Biochemist: The target is immunity protein 51 of a polymorphic toxin system from Actinomycetes: MTIHLHDFDGEHSLTLDAGGLAADAAVVAAGHEPNGYFWEGLVRFAWPDIAEQVDFDSEAGMFCAIGSSSDLARLRMAVEAVITSPEAVRDIIARAEASGFEFDD

The starting minibinder is: QPRPKRPNTFAPLKFKSDEEVEEMIREVEDVLRKLKAIINSPTASPTDKLLARIMFRDVRRLYGYLYIVQNRREEAKRLQ

Predicted structure:
């Protein structure tokens, strides 16, 4: 399982194992590194409303967001959709670069 | 405000045995409980609570990575 939802005494977090994802090849082909910072940037660009509601705490090997269980459920759905779809990732990267968005990878 | 990028600071965990990782998970859970108790304490100082929140965040990342290591090992066993 590549996405984990954690609840530790009411502290909710979502973690993603960065690396080995179906979409990684599309990320690399676009000139980026598919690390936790890249996925933070992708979420900030594609779902700014969700990104505003969570607190990111990633590292190179792990995307991490902290927030309410309902916000993290929405985030999980968004992240699941992109990590399983190279086409979605290619489209989002292209739009982000065209708008001048800078990924933090 | 610049955010320092973190390399994969938990990469050395892949050299721990399965039993060591399981033990680390239990130890980390205990540390998180103790830090949460400080954060919620009616008598802890504001400085102690701040430090506990900072430590809680760092330890929570280790907790998440320990589960990543476990999952990668389960996948590796399936593939041999």
């Amino acid at each position: 399982m590549t996405i984990h939802l954690h609840d530790f005494d009411g502290e909710h977090s979502l973690t993603l194992d960065a690396g080995g994802l179906a979409a990684d090849a599309a990320v690399v082909a676009a000139g980026h590194e598919p690390n936790g910072y890249f996925w933070e940037g992708l979420v900030r660009f594609a779902w700014p409303d969700i990104a505003e509601q969570v607190d990111f705490d990633s590292e190179a090997g792990m995307f991490c967001a902290i927030g309410s269980s309902s916000d993290l459920a929405r985030l999980r759905m968004a992240v699941e959709a992109v990590i399983t779809s190279p086409e979605a990732v290619r489209d989002i990267i292209a739009r982000a670069e065209a708008s001048g968005f800078e990924f933090d990878d | 405000q610049p955010r320092p990028k973190r390399p994969n600071t938990f990469a050395p965990l892949k050299f721990k045995s399965d039993e060591e990782v399981e033990e680390m998970i239990r130890e980390v859970e205990d540390v998180l409980r103790k830090l949460k108790a400080i954060i919620n304490s009616p008598t802890a100082s504001p400085t102690d609570k701040l430090l506990a929140r900072i430590m809680f965040r760092d330890v929570r990342r280790l907790y998440g990575y320990l589960y990543i290591v476990q999952n990668r090992r389960e996948e590796a066993k399936r593939l041999q």

Structural biologist: All structures and binding outcomes here are computed estimates, not measurements.

Biochemist: Would you expect mutating the binder's isoleucine 68 to histidine to weaken binding?

Structural biologist: Yes, weaker binding is predicted. Ile68, in helix 2, rests against the target's Asp17 and Met62. The variant cannot be placed reliably, but a polar ring may suit Met62 less well.

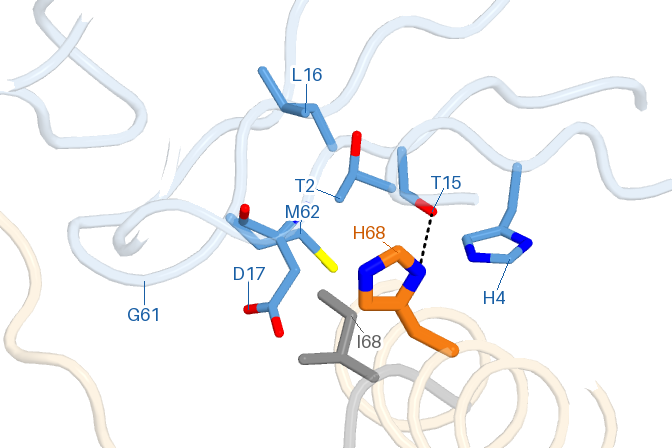
Isoleucine 68 (gray) to histidine (orange), with target residues in blue, including Asp17 and Met62. Only one of the repeated predictions is pictured each time, with dashes for its possible hydrogen bonds; the discussion ignores those that don't recur across predictions.

Biochemist: Consider arginine 3 to histidine. Does it raise, lower or preserve binding?

Structural biologist: It roughly preserves predicted binding, so the starting design remains the current lead. This loop residue loses contact with the target's Tyr37 and a salt bridge to Glu40, perhaps offset by less repulsion from the target's Arg44.

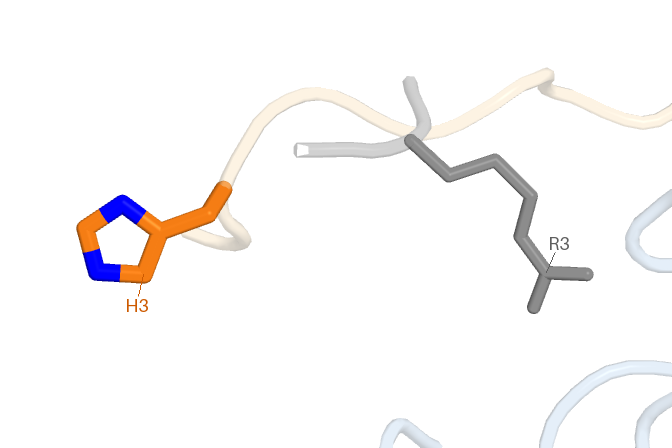
Arginine 3 to histidine, with no target residue close enough to draw.

Biochemist: How does arginine 61 to alanine compare with the current lead?

Structural biologist: It probably underperforms. Arg61, in helix 2, touches the target's Met62 and pairs with its Asp57. Alanine lacks the reach and charge for that, though the variant's pose is uncertain.

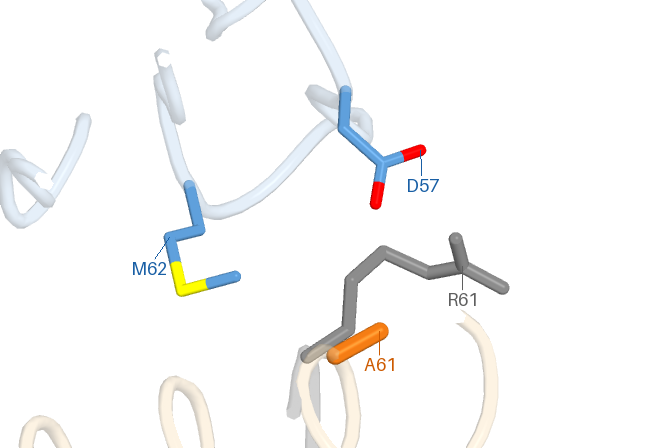
Arginine 61 to alanine, overlaid on the earlier pose beside target Asp57 and Met62.

Biochemist: Is arginine 3 to methionine bad news for binding?

Structural biologist: Neither good nor bad, by prediction. Methionine makes no lasting target contact, again suggesting that Arg3 brings little net benefit.

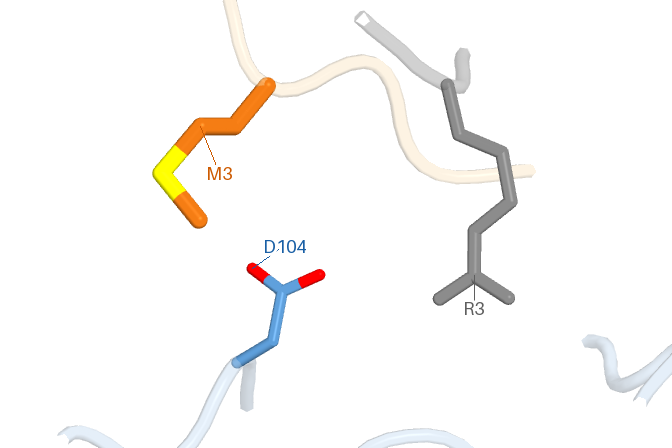
Arginine 3 to methionine, with target Asp104.

Biochemist: How would you describe the impact of threonine 9 to isoleucine?

Structural biologist: Negligible, most likely. This loop residue hydrogen-bonds to the target's Glu59 through its backbone. Isoleucine could do likewise, but there is no dependable pose to confirm it.

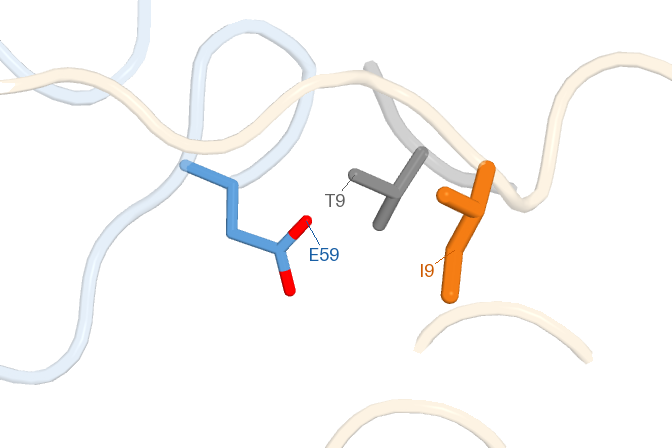
Threonine 9 to isoleucine, with target Glu59.

Biochemist: Would you anticipate weaker binding from arginine 60 to lysine?

Structural biologist: Yes, that is the prediction. Arg60, in helix 2, forms a salt bridge with the target's Glu11 and leans on its Ile66. The variant's placement is unresolved, but keeping the charge appears insufficient.

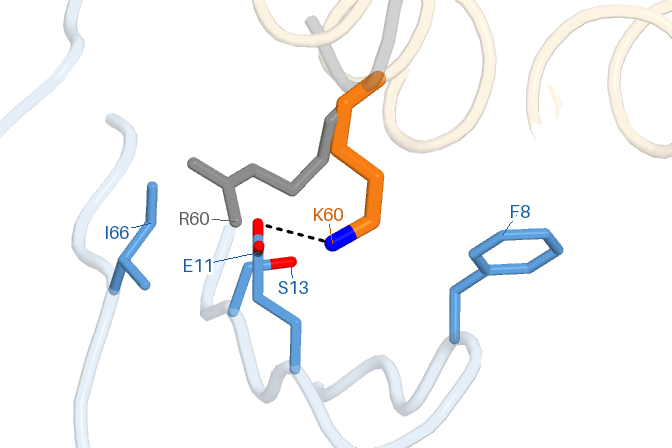
Arginine 60 to lysine, with target Glu11 and Ile66.

Biochemist: Take asparagine 71 to isoleucine. Does binding rise, fall or hold?

Structural biologist: It is predicted to fall. Asn71, in helix 2, hydrogen-bonds to the backbone of the target's Met1. Isoleucine's side chain cannot, a plausible cause, although no clear pose emerges.

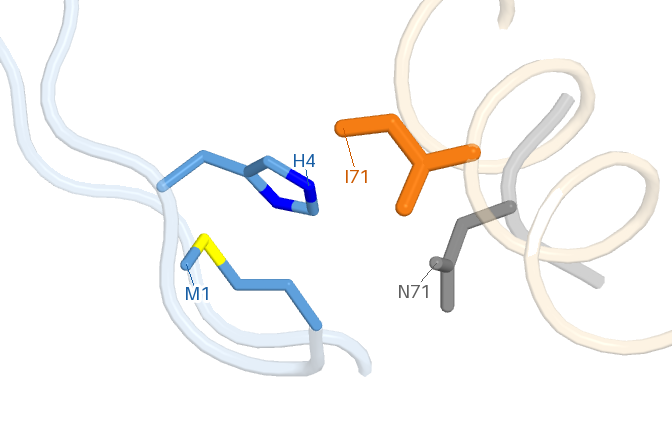
Asparagine 71 to isoleucine, overlaid on the earlier pose beside target Met1 and His4.

Biochemist: Evaluate tyrosine 67 to glutamine against the current lead.

Structural biologist: It probably does worse. Tyr67, in helix 2, lies against the target's His6. Losing the aromatic ring may be the cost, but the modelled complex is too uncertain to tell.

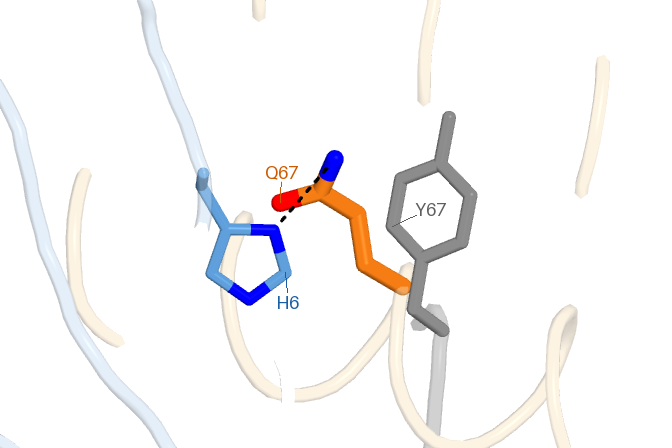
Tyrosine 67 to glutamine, with target His6.

Biochemist: Is arginine 60 to phenylalanine bad news?

Structural biologist: No, predicted binding is far better, and this variant becomes the current lead. It gives up the Glu11 salt bridge and Ile66 contact to nestle among the target's His6, Phe8, Glu11, His12 and Ser13. A flat, nonpolar ring seems to cover these strands better than a flexible, charged chain. The binder's Lys5 also gains a hydrogen bond to the backbone of target Asp105.

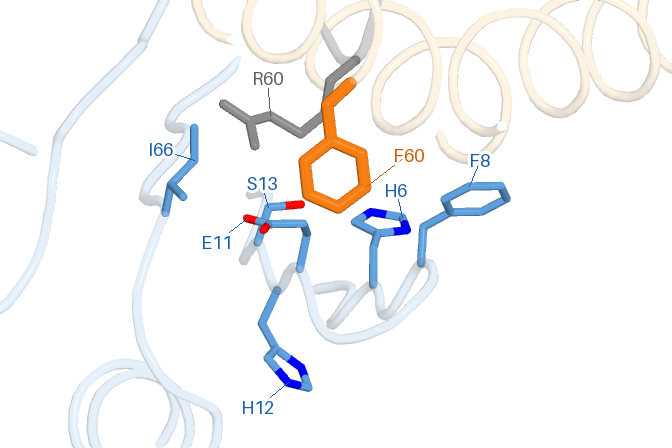
Arginine 60 to phenylalanine, with target His6, Phe8, Glu11, His12, Ser13 and Ile66.

Biochemist: What is the impact of lysine 5 to phenylalanine?

Structural biologist: Negative, most likely. This loop position still touches the target's Tyr37 and now meets its Ala60, but loses the Asp105 hydrogen bond. Despite added contacts elsewhere, the target's acidic tail seems to prefer lysine.

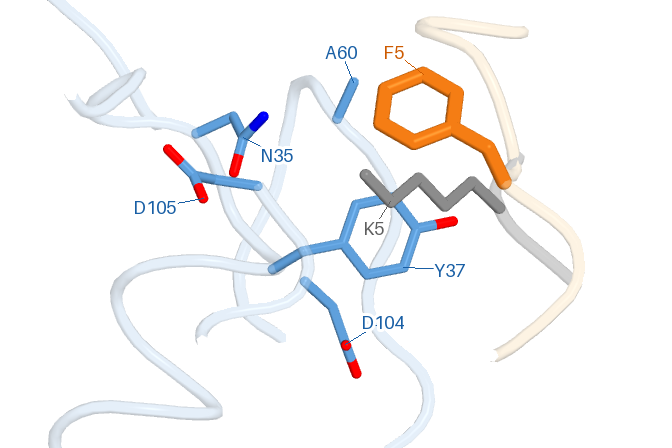
Lysine 5 to phenylalanine, with target Tyr37, Ala60, Asp104 and Asp105.

Biochemist: Should the tyrosine 67 to serine variant bind less well than the current lead?

Structural biologist: Yes, weaker binding is expected. Serine hardly reaches the target's His6, and other contacts shift, with the binder's Asn71 losing its hydrogen bond to target Met1. As with glutamine, the missing ring may be responsible.

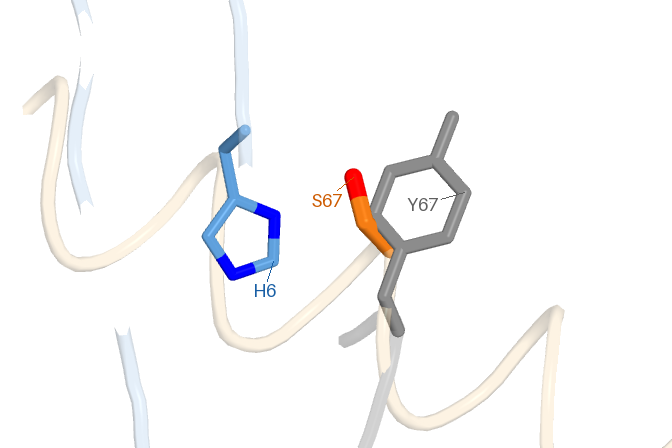
Tyrosine 67 to serine, with target His6.

Biochemist: Consider lysine 36 to arginine. Does it raise, lower or preserve binding?

Structural biologist: It lowers predicted binding. This helix 1 residue keeps its salt bridge to the target's Glu11 and trades packing against Asp9 for a salt bridge with it. These contacts don't explain the decline.

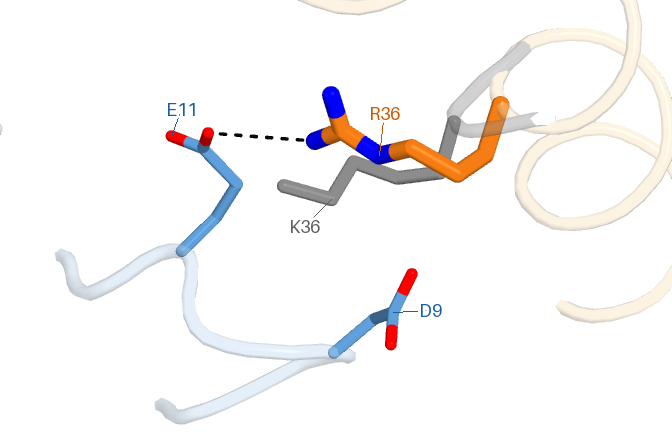
Lysine 36 to arginine, with target Asp9 and Glu11.

Biochemist: How does arginine 57 to asparagine compare?

Structural biologist: It probably underperforms the current lead. Arg57, in helix 2, touches the target's Asp55, Asp57 and Ile66, forming a salt bridge with Asp55. Asparagine retains only Ile66. A short, neutral side chain seems ill suited to this acidic patch, even with new salt bridges elsewhere.

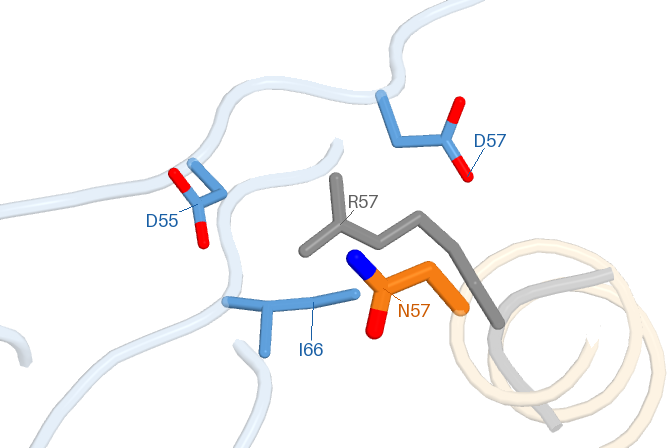
Arginine 57 to asparagine, with target Asp55, Asp57 and Ile66.

Biochemist: Is phenylalanine 60 to histidine bad news?

Structural biologist: Yes, predicted binding is far worse. Phe60's fit around the target's His6 and Phe8 gives way to an uncertain pose. Histidine is aromatic too, so phenylalanine's larger, less polar ring probably matters.

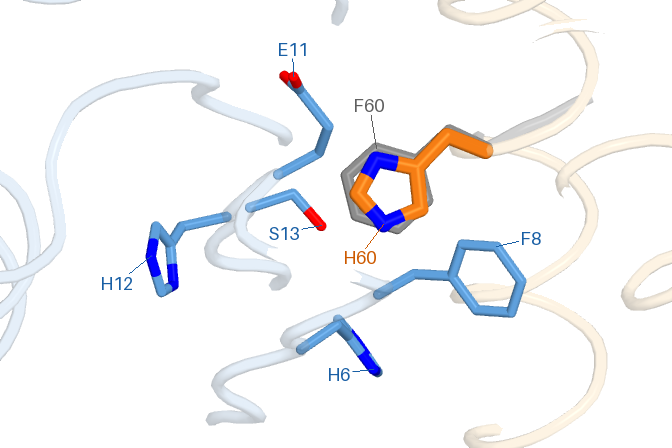
Phenylalanine 60 to histidine, with target His6, Phe8, Glu11, His12 and Ser13.

Biochemist: How would you describe arginine 3 to histidine in the current lead?

Structural biologist: Positive, most likely, and it is carried forward with Phe60. His3 holds no stable contact, giving up the target's Tyr37 and Glu40, while the binder's Thr9 gains a hydrogen bond to target Glu59. Less repulsion from target Arg44 may help, but that doesn't explain why this mutation is neutral in the starting design.

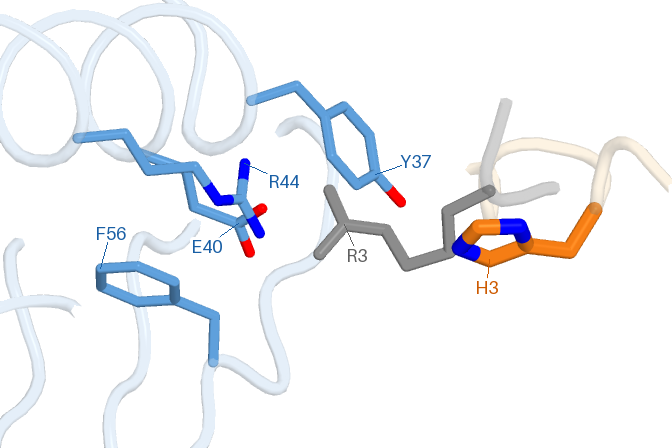
Arginine 3 to histidine, with target Tyr37, Glu40 and Arg44.

Biochemist: Would you anticipate weaker binding from tyrosine 67 to phenylalanine?

Structural biologist: No, better binding is predicted, and the mutation joins the current lead. The ring still meets the target's His6, so the hydroxyl appears unnecessary. Elsewhere, the binder's His3 gains a hydrogen bond to target Glu40, and its Arg6 a backbone hydrogen bond with target Ala60.

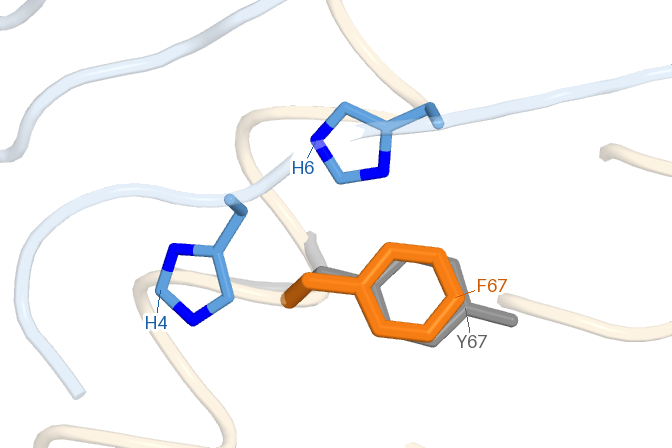
Tyrosine 67 to phenylalanine, with target His4 and His6.

Biochemist: Take tyrosine 63 to tryptophan. Does binding rise, fall or hold?

Structural biologist: It is predicted to hold, so the current lead stays. The larger ring in helix 2 spreads from the target's Phe8 to His6 and Asp7. However, the binder's Phe56 loses contact with Phe8, and its Phe60 with His6, perhaps cancelling the gain.

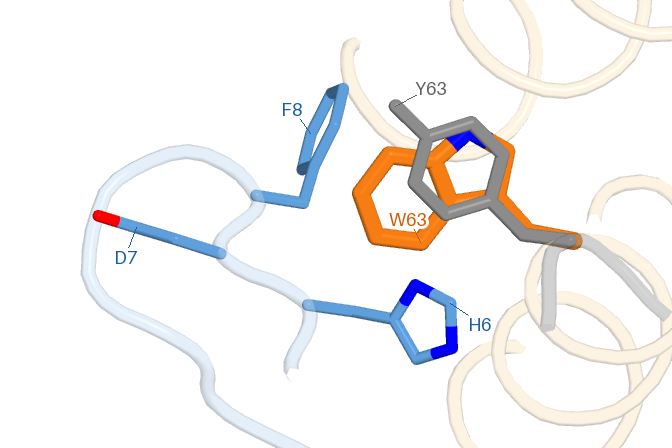
Tyrosine 63 to tryptophan, with target His6, Asp7 and Phe8.

Biochemist: Which design comes out best overall?

Structural biologist: The one carrying His3, Phe60 and Phe67, predicted to bind far better than the start: QPHPKRPNTFAPLKFKSDEEVEEMIREVEDVLRKLKAIINSPTASPTDKLLARIMFRDVFRLYGYLFIVQNRREEAKRLQ

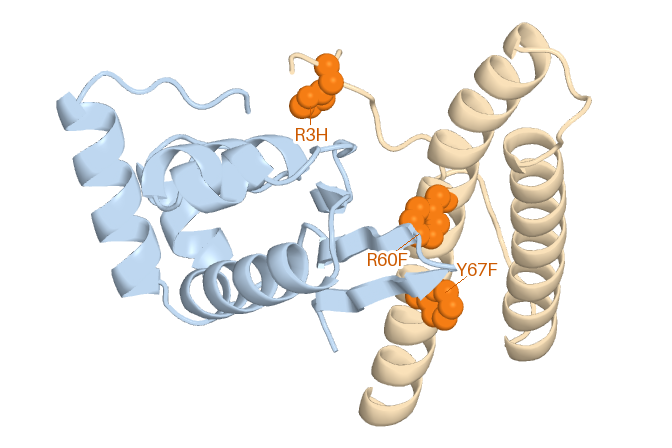
The final complex, with the target pale blue, the binder pale orange and the mutated side chains as orange spheres.

Biochemist: What does this target want from a binder?

Structural biologist: The predictions favor nonpolar rings against its strands around His6 and Phe8: phenylalanine at binder position 60 above all, and also at 67. Nearby, they favor the binder's hydrophobic Ile68 against target Met62, and its hydrogen-bonding Asn71 beside target Met1.

For the target's acidic residues, they favor positive partners: the binder's Lys5 by the tail, Lys36 by Glu11, and Arg57 and Arg61 around Asp57. Position 3 needs no positive charge, and histidine does better than arginine there once Phe60 is present.

They argue against lysine or histidine at 60, removing the ring at 67, histidine at 68, isoleucine at 71, and the neutral replacements tried at 5, 57 and 61. Even swapping lysine for arginine at 36 weakens predicted binding, so an extra salt bridge alone is no assurance of improvement.